Student: The target is Protein enhancer of rudimentary-like, from Diptera: MSHTILLVQPGACPQSRTFCDYESLNECMEGVCKSYEDHLKKLYPNKRTIKYEIGQLFDFIDTMRDICCLVYQKTTRTYAPFNKKWIKDKLYVMLRSAS

The starting binder is an antibody Fv: VH: EVQLVQSGAEVKKPGASVKVSCKASGYTFTDFNIHWVRQAPGQGLEWIGYIDPDDGDTTYARKFQGRVTMTADTSTSTVYMELSSLRSEDTAVYYCARNDVIGIPYFLYWGQGTLVTVSS VL: DVQVTQSPSSLSASVGDRVTITCRSSQSLELSERFHGLSWYLHKPGKAPQLLIYEASNRASGVPDRFSGSGSGTDFTLTISSLQPEDFATYYCQQYRTSYLTFGQGTKVEIK

Modelled complex:
Amino acid sequence: MSHTILLVQPGACPQSRTFCDYESLNECMEGVCKSYEDHLKKLYPNKRTIKYEIGQLFDFIDTMRDICCLVYQKTTRTYAPFNKKWIKDKLYVMLRSAS
Amino acid sequence: EVQLVQSGAEVKKPGASVKVSCKASGYTFTDFNIHWVRQAPGQGLEWIGYIDPDDGDTTYARKFQGRVTMTADTSTSTVYMELSSLRSEDTAVYYCARNDVIGIPYFLYWGQGTLVTVSS
Amino acid sequence: DVQVTQSPSSLSASVGDRVTITCRSSQSLELSERFHGLSWYLHKPGKAPQLLIYEASNRASGVPDRFSGSGSGTDFTLTISSLQPEDFATYYCQQYRTSYLTFGQGTKVEIK
């Protein structure tokens, strides 16, 4: 239960920078997947279900100029930064366990 | 148990088309993509592409764009791979394969293979 | 597209030998800090390919412990610690880090 801030810069333009906050790391990781699923729904609005391969999700994440998250640490009362690689690790584990 | 059972061997002339089937059983057909992989004599394994049987969406390797078409029939739990404008280099064993885990394409389950021979 | 290249193309070995096959990728196959999108297969004529290793280092269920995988980034290795008569086959690496999957060209292992 750690408040988590996701920071995203989708393209090269600094005005594209955005953030979302979540009540937990798990909700943040689900939010990253939902962002990609929403992207797919825009591309394929007639699909009843959204299905994708890990390479597609991670290629999508790699199109972003920057992505990281800040996770609240109770012990230090500070936010620890975690990079794209760490986010991908959590996403991979989550997707692997979904089956 | 998960099974993928393919159609029998085919002999074709150059310029013709071939359509290979892969019948799936032992799982919910629409939950997993089906991939196709081939091996020409004396050559290695080569990935052709995959189909999402839920809606027919496909991804093809760049080498096969324009020559391959994959379709799915949910009523028979069968996917099809059609390769057109056949050449002698397309002589190969064609395999269908399924992911072990949804969304992570390493292949635990394979069809038995279908030999396609292209000769004049 | 990501190229994966195996070495050697073929080798001859005796039963009991330690065999090492390498797979080198044109770009990193890192999925995350712990996981790499690389698998290894055994393939015999007339049979379907058999999954040996996934995530670069995890043995598939039922695969003997003489098979092991290692490596990270762009360089990966399949090791057979004590070659058995049934291990005569062609071995393939396959990357699944990207949307377009690719296989290595294969390594044929022949029993002397």

What does the site look like?

Tutor: It is mostly helical, with a hydrophobic patch of Ile54, Phe58 and Tyr92 among charged residues such as Asp59, Asp62, Lys85, Lys88, Asp89 and Arg96. A loop adds Lys47, Lys51 and Glu53. Binder residues carry VH or VL, all others are the target's, and numbering runs sequentially along each chain. The structures and effects here come from a structural model, so they are plausible predictions that remain unmeasured.

Student: With the starting design as the current lead, what does VL F35W do?

Tutor: It is expected to reduce affinity. VL Phe35, in CDR-L1, lies against Asp89, Tyr92, Val93 and Arg96. Tryptophan keeps Tyr92 and hydrogen-bonds to Asp89 but loses the other two, suggesting that the larger ring fits less well.

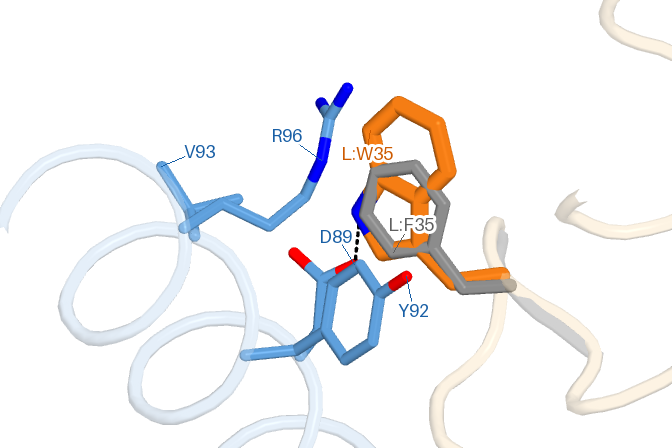
VL F35W, with the old side chain gray, the new one orange, and target Asp89, Tyr92, Val93 and Arg96 blue. Dashes in these pictures mark polar contacts in a single prediction; only those that persist from model to model count as bonds in the text.

Student: What about VL L31D + VL R34K?

Tutor: This pair is expected to enhance affinity greatly, and the mutant becomes the current lead. In CDR-L1, VL Leu31 touches the hydrophobic patch, whereas aspartate keeps Phe58 and forms a salt bridge with Lys88, despite sitting near Asp62. VL Arg34 has a salt bridge to Asp89, which lysine exchanges for a backbone hydrogen bond while adding contact with Tyr92. VL Phe35 also reaches Ile54. Neither mutation can take the credit alone.

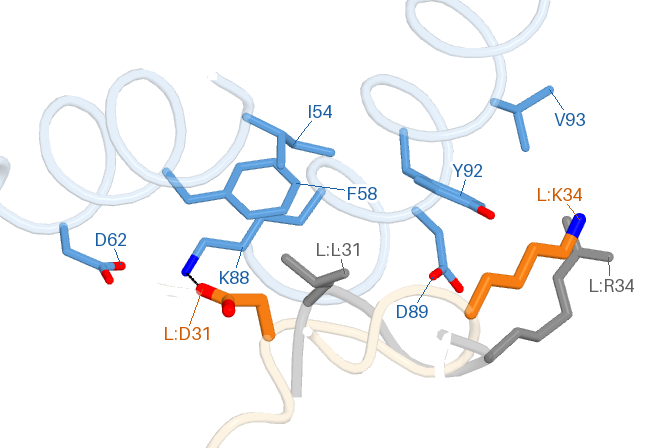
VL L31D + VL R34K with target Ile54, Phe58, Asp62, Lys88, Asp89 and Tyr92.

Student: And VH Y50R + VL R97F?

Tutor: They are expected to reduce affinity sharply. VL Arg97, in CDR-L3, forms salt bridges with Asp59 and Asp62 and hydrogen-bonds to the Gly55 backbone. Phenylalanine trades all that for contact with Phe58. VH position 50, in CDR-H2, only grazes the target with either residue, so the lost arginine is the likelier cause.

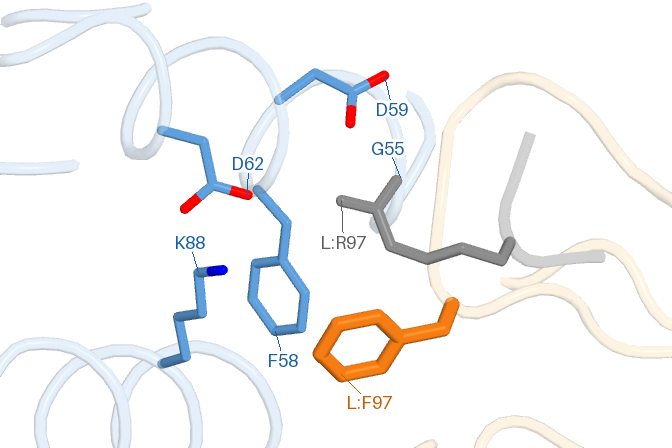
VL R97F with target Gly55, Phe58, Asp59, Asp62 and Lys88.

Student: How does VH N99P fare?

Tutor: It is expected to enhance affinity, and it joins the current lead. Neither the asparagine it replaces nor the proline holds a stable contact with the target, so contacts don't explain the gain. Proline restricts the backbone and might steady CDR-H3.

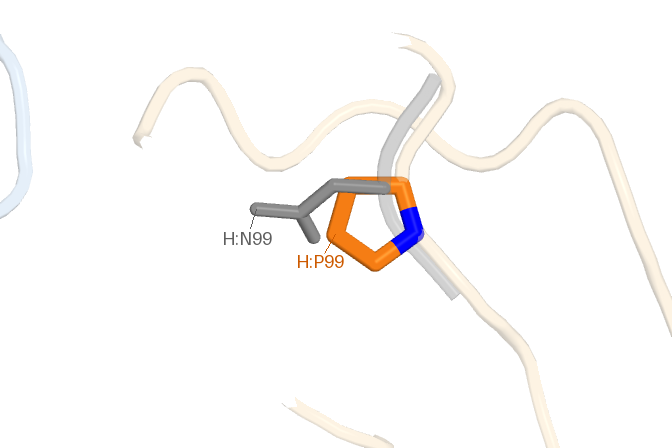
VH N99P, with no target residue near enough to draw.

Student: What happens with VL R97L?

Tutor: A large reduction in affinity is expected, and the mutant cannot be placed reliably on the target. Leucine has no charge to offer Asp59 and Asp62 and no side-chain donor for Gly55, which probably accounts for the loss.

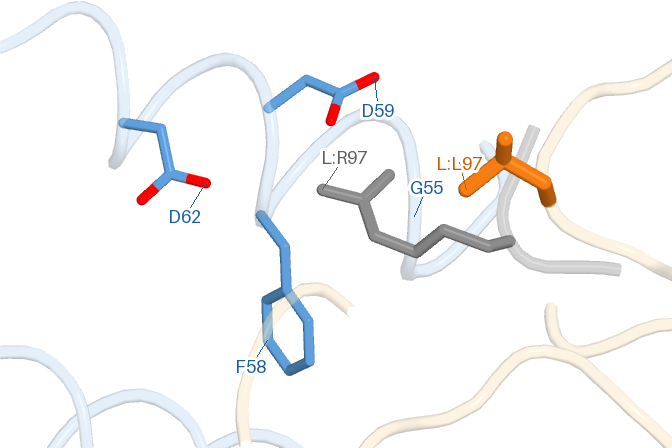
VL R97L with target Gly55, Phe58, Asp59 and Asp62.

Student: And VL S32N?

Tutor: That is expected to reduce affinity substantially. VL Ser32 nestles against Lys85, Lys88 and Asp89, hydrogen-bonding to the last. Asparagine loses that bond and the Lys88 contact, and neighbouring VL Glu33 loses its backbone bond to Asp89. The spot seems to suit a small hydroxyl better than a longer amide.

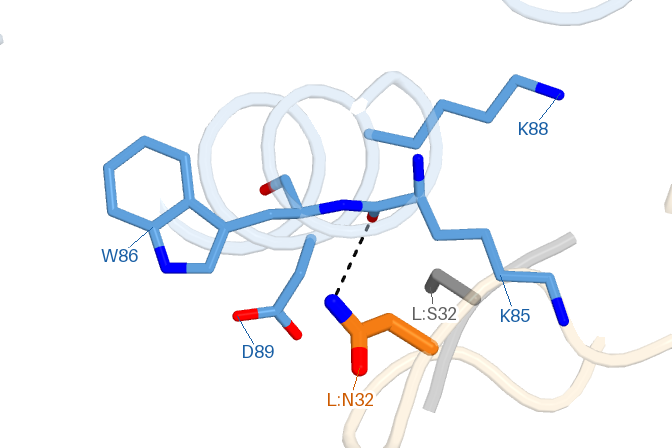
VL S32N beside target Lys85, Trp86, Lys88 and Asp89.

Student: What does VH F32E do?

Tutor: Affinity is expected to be much reduced. Both residues merely brush Lys51 from CDR-H1, so direct contacts explain little. In CDR-H3, however, VH Asp100 loses its salt bridge to Arg96 and VH Ile102 its backbone bond to Ser99. The ring may support that loop.

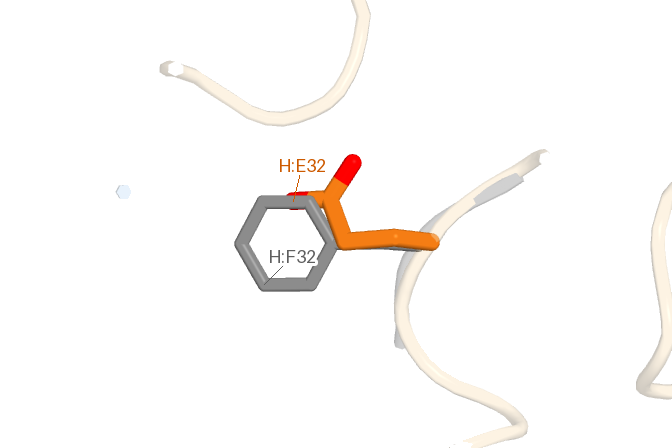
VH F32E, with no target residue within drawing distance.

Student: How does VL F35W behave in the current lead?

Tutor: Here it is expected to reduce affinity severely. VL Phe35 now rests on Ile54, Phe58 and Tyr92, while the tryptophan mutant has no dependable binding position. Excess bulk would fit the result in both backgrounds.

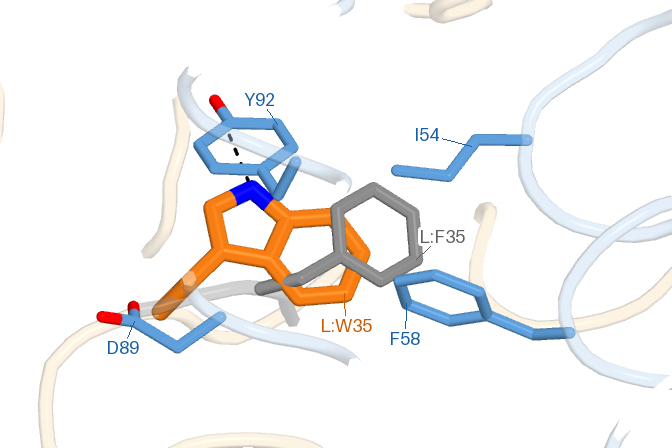
VL F35W with target Ile54, Phe58, Asp89 and Tyr92.

Student: What about VL K34N + VL R97Q?

Tutor: Together they are expected to reduce affinity greatly. Like the lysine, VL Asn34 touches Asp89 and Tyr92 and makes a hydrogen bond to Asp89. VL Gln97, though, only skims Gly55 and Phe58, with both salt bridges gone. Polarity without charge may be insufficient there, although the pair doesn't isolate that effect.

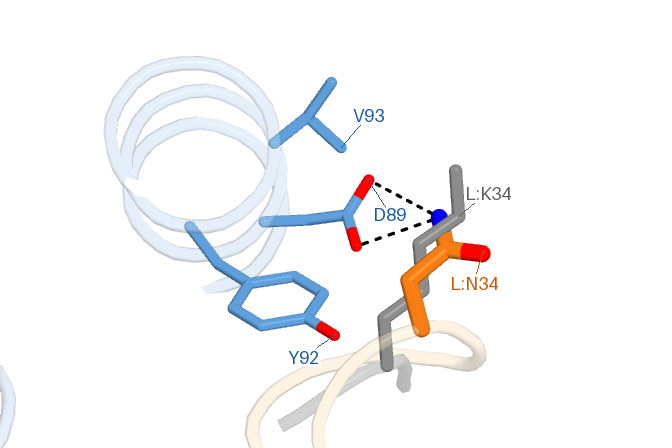
VL K34N beside target Asp89, Tyr92 and Val93.

Student: And VL D31L + VL E33S?

Tutor: Predicted affinity is about unchanged, so the current lead stays. VL Leu31 gives up the Lys88 salt bridge but regains Ile54 and Tyr92. VL Ser33 keeps the backbone bond to Asp89, adds another hydrogen bond to it, and removes a negative charge from beside it. Gains and losses may cancel. At least alongside this serine, VL Asp31 appears dispensable.

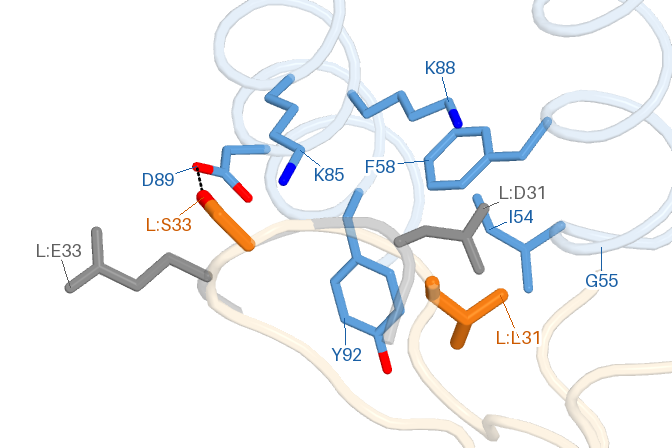
VL D31L + VL E33S with target Ile54, Phe58, Lys88, Asp89 and Tyr92.

Student: How does VH V101S + VL E30M compare?

Tutor: It is expected to reduce affinity steeply. VH Val101 leans on Arg96, whereas serine just brushes Ser99. VL Glu30 pairs with Lys85, whereas methionine finds no lasting partner. VL Arg97 also loses its bridge to Asp62. Either mutation, or both, could be responsible.

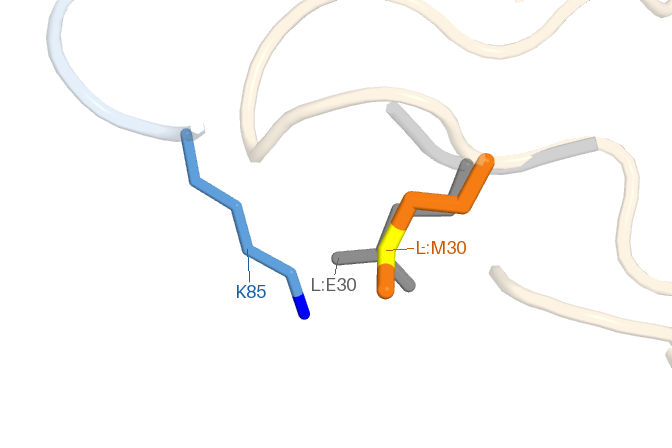
VL E30M with target Lys85.

Student: What about VL E33D + VL R97H?

Tutor: Greatly reduced affinity is expected, with no trustworthy arrangement of the complex. Aspartate retains the negative charge that VL Glu33 holds near Asp89. Histidine is shorter than arginine and mostly neutral, so it probably serves Asp59 and Asp62 poorly. This mutant cannot separate the two effects.

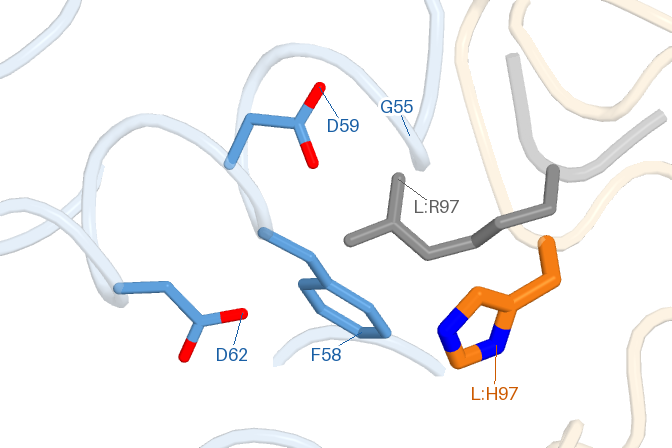
VL R97H with target Gly55, Phe58, Asp59 and Asp62.

Student: And VH I104H?

Tutor: This mutation is expected to reduce affinity strongly. VH Ile104 reaches from CDR-H3 to Ile54 and Tyr92, and histidine keeps only Ile54. The bond from VH Ile102 to Ser99 and the bridge from VL Glu55 to Arg96 also disappear. A polar ring seems a poor match for this hydrophobic patch.

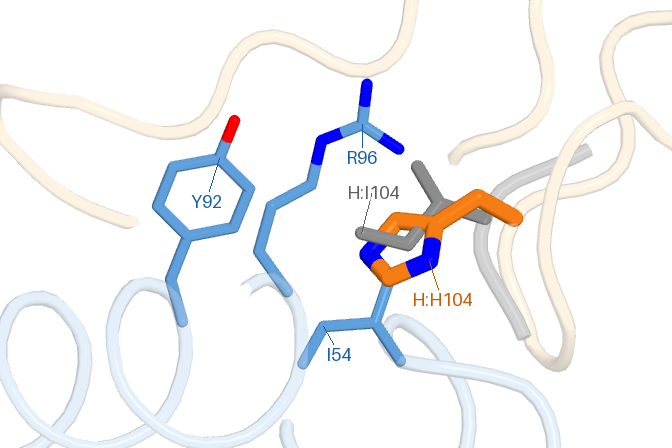
VH I104H beside target Ile54, Tyr92 and Arg96.

Student: What does VL S99N do?

Tutor: The prediction is a large reduction in affinity. VL Ser99, in CDR-L3, hydrogen-bonds to Glu53 and Gln56. The mutant's placement is too uncertain to assign contacts, but asparagine may be too long to reproduce those bonds.

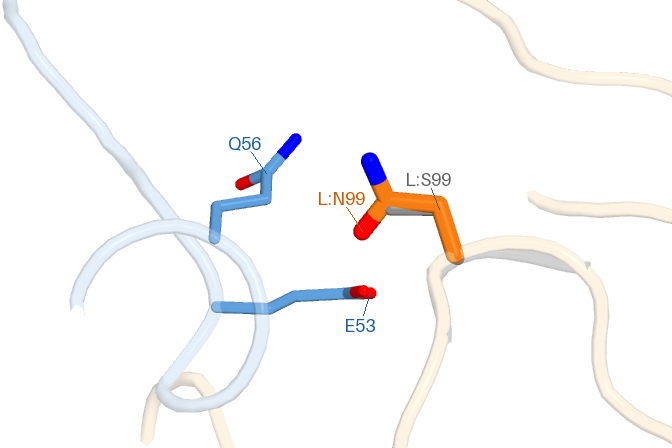
VL S99N, laid onto the earlier design's pose, with target Glu53 and Gln56.

Student: How about VH F32Y?

Tutor: It is expected to leave affinity much the same, and it isn't carried forward. Tyrosine grazes Lys51, as phenylalanine does, and also Ser99. Set beside the glutamate result, this suggests that an aromatic ring suits the position and the hydroxyl adds little.

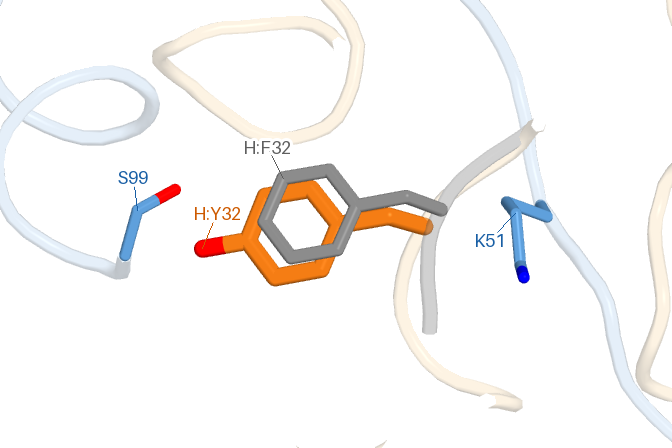
VH F32Y with target Lys51 and Ser99.

Student: And VL E55F?

Tutor: That is expected to reduce affinity. VL Glu55, in CDR-L2, hydrogen-bonds to Tyr92 and forms a salt bridge with Arg96. Phenylalanine can do neither, and the binder is modelled in a different position, with the ring against Thr63. The glutamate may help set the orientation.

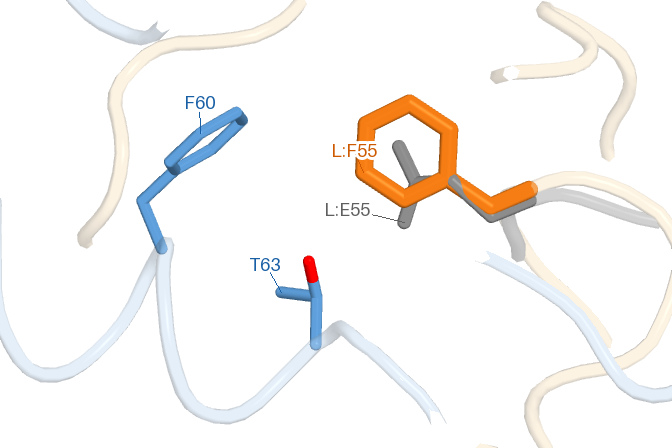
VL E55F, with the old binder laid onto the new pose, near target Phe60 and Thr63.

Student: What happens with VH P105Y + VL F35Y?

Tutor: The pair is expected to reduce affinity drastically, and no reliable complex emerges. In the current lead, VH Pro105 sits against Glu53 and VL Phe35 against the hydrophobic patch. Replacing proline could reshape CDR-H3, and a hydroxyl could be awkward in the patch, but their shares are unknown.

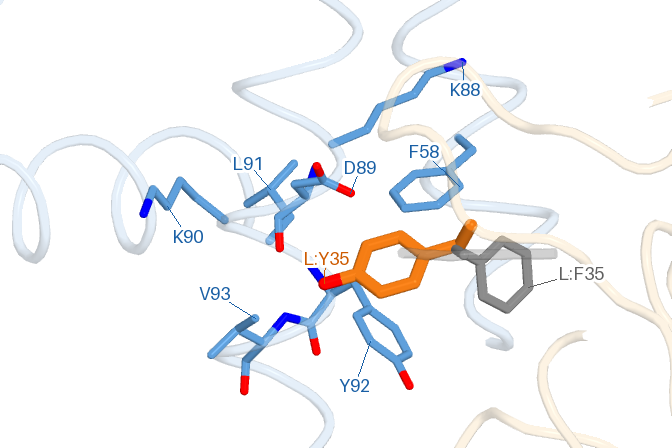
VL F35Y, laid onto the earlier design's pose, with target residues including Phe58, Asp89 and Tyr92.

Student: And VL R97H alone?

Tutor: By itself it is expected to reduce affinity greatly. Histidine scarcely reaches Gly55 and bridges to neither Asp59 nor Asp62. New hydrogen bonds from VH Asn33 and VH His35 to Glu53, and from VH Tyr50 to Gln56, apparently don't compensate.

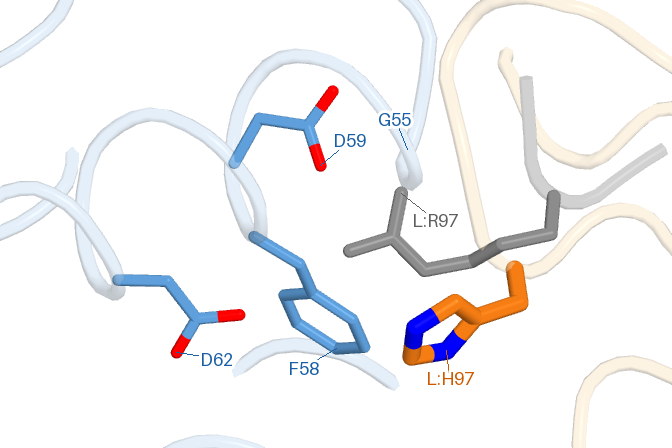
VL R97H beside target Gly55, Phe58, Asp59 and Asp62.

Student: Which design comes out best overall?

Tutor: The one carrying VL L31D + VL R34K + VH N99P, a combination expected to enhance affinity greatly over the start: VH: EVQLVQSGAEVKKPGASVKVSCKASGYTFTDFNIHWVRQAPGQGLEWIGYIDPDDGDTTYARKFQGRVTMTADTSTSTVYMELSSLRSEDTAVYYCARPDVIGIPYFLYWGQGTLVTVSS VL: DVQVTQSPSSLSASVGDRVTITCRSSQSLEDSEKFHGLSWYLHKPGKAPQLLIYEASNRASGVPDRFSGSGSGTDFTLTISSLQPEDFATYYCQQYRTSYLTFGQGTKVEIK

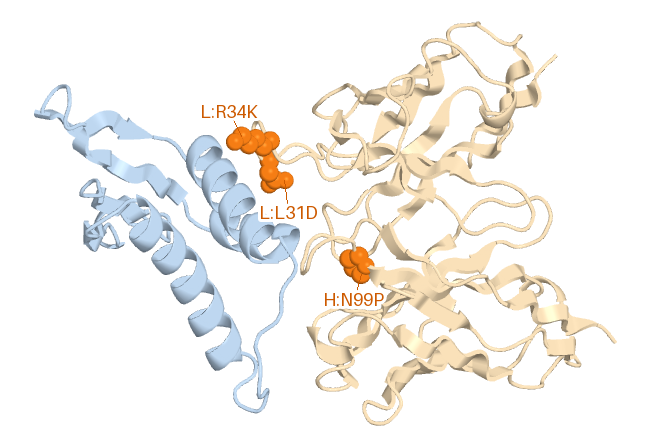
The final complex, with the target pale blue, the binder pale orange, and side chains that differ from the start as orange spheres.

Student: So what does this target want from a binder?

Tutor: The predictions favor a hydrophobic centre, with VH Ile104 and VL Phe35 together covering Ile54, Phe58 and Tyr92, surrounded by matched charges. The clearest is VL Arg97 facing Asp59 and Asp62, since every mutant replacing it fares far worse. VL Glu55 should face Arg96, and probably VL Glu30 should face Lys85. Aspartates in VH CDR-H2 meet Lys47 and Lys51, though no mutant tests them.

They also favor small hydroxyls at VL Ser32 and VL Ser99, an aromatic ring at VH position 32, VH Pro99, and VL Asp31 with VL Lys34, although VL Leu31 does about as well when VL Ser33 accompanies it. They argue against enlarging those serines, putting bulkier or more polar rings into the hydrophobic centre, and trading the salt bridges of VL Arg97 or VL Glu55 for neutral side chains.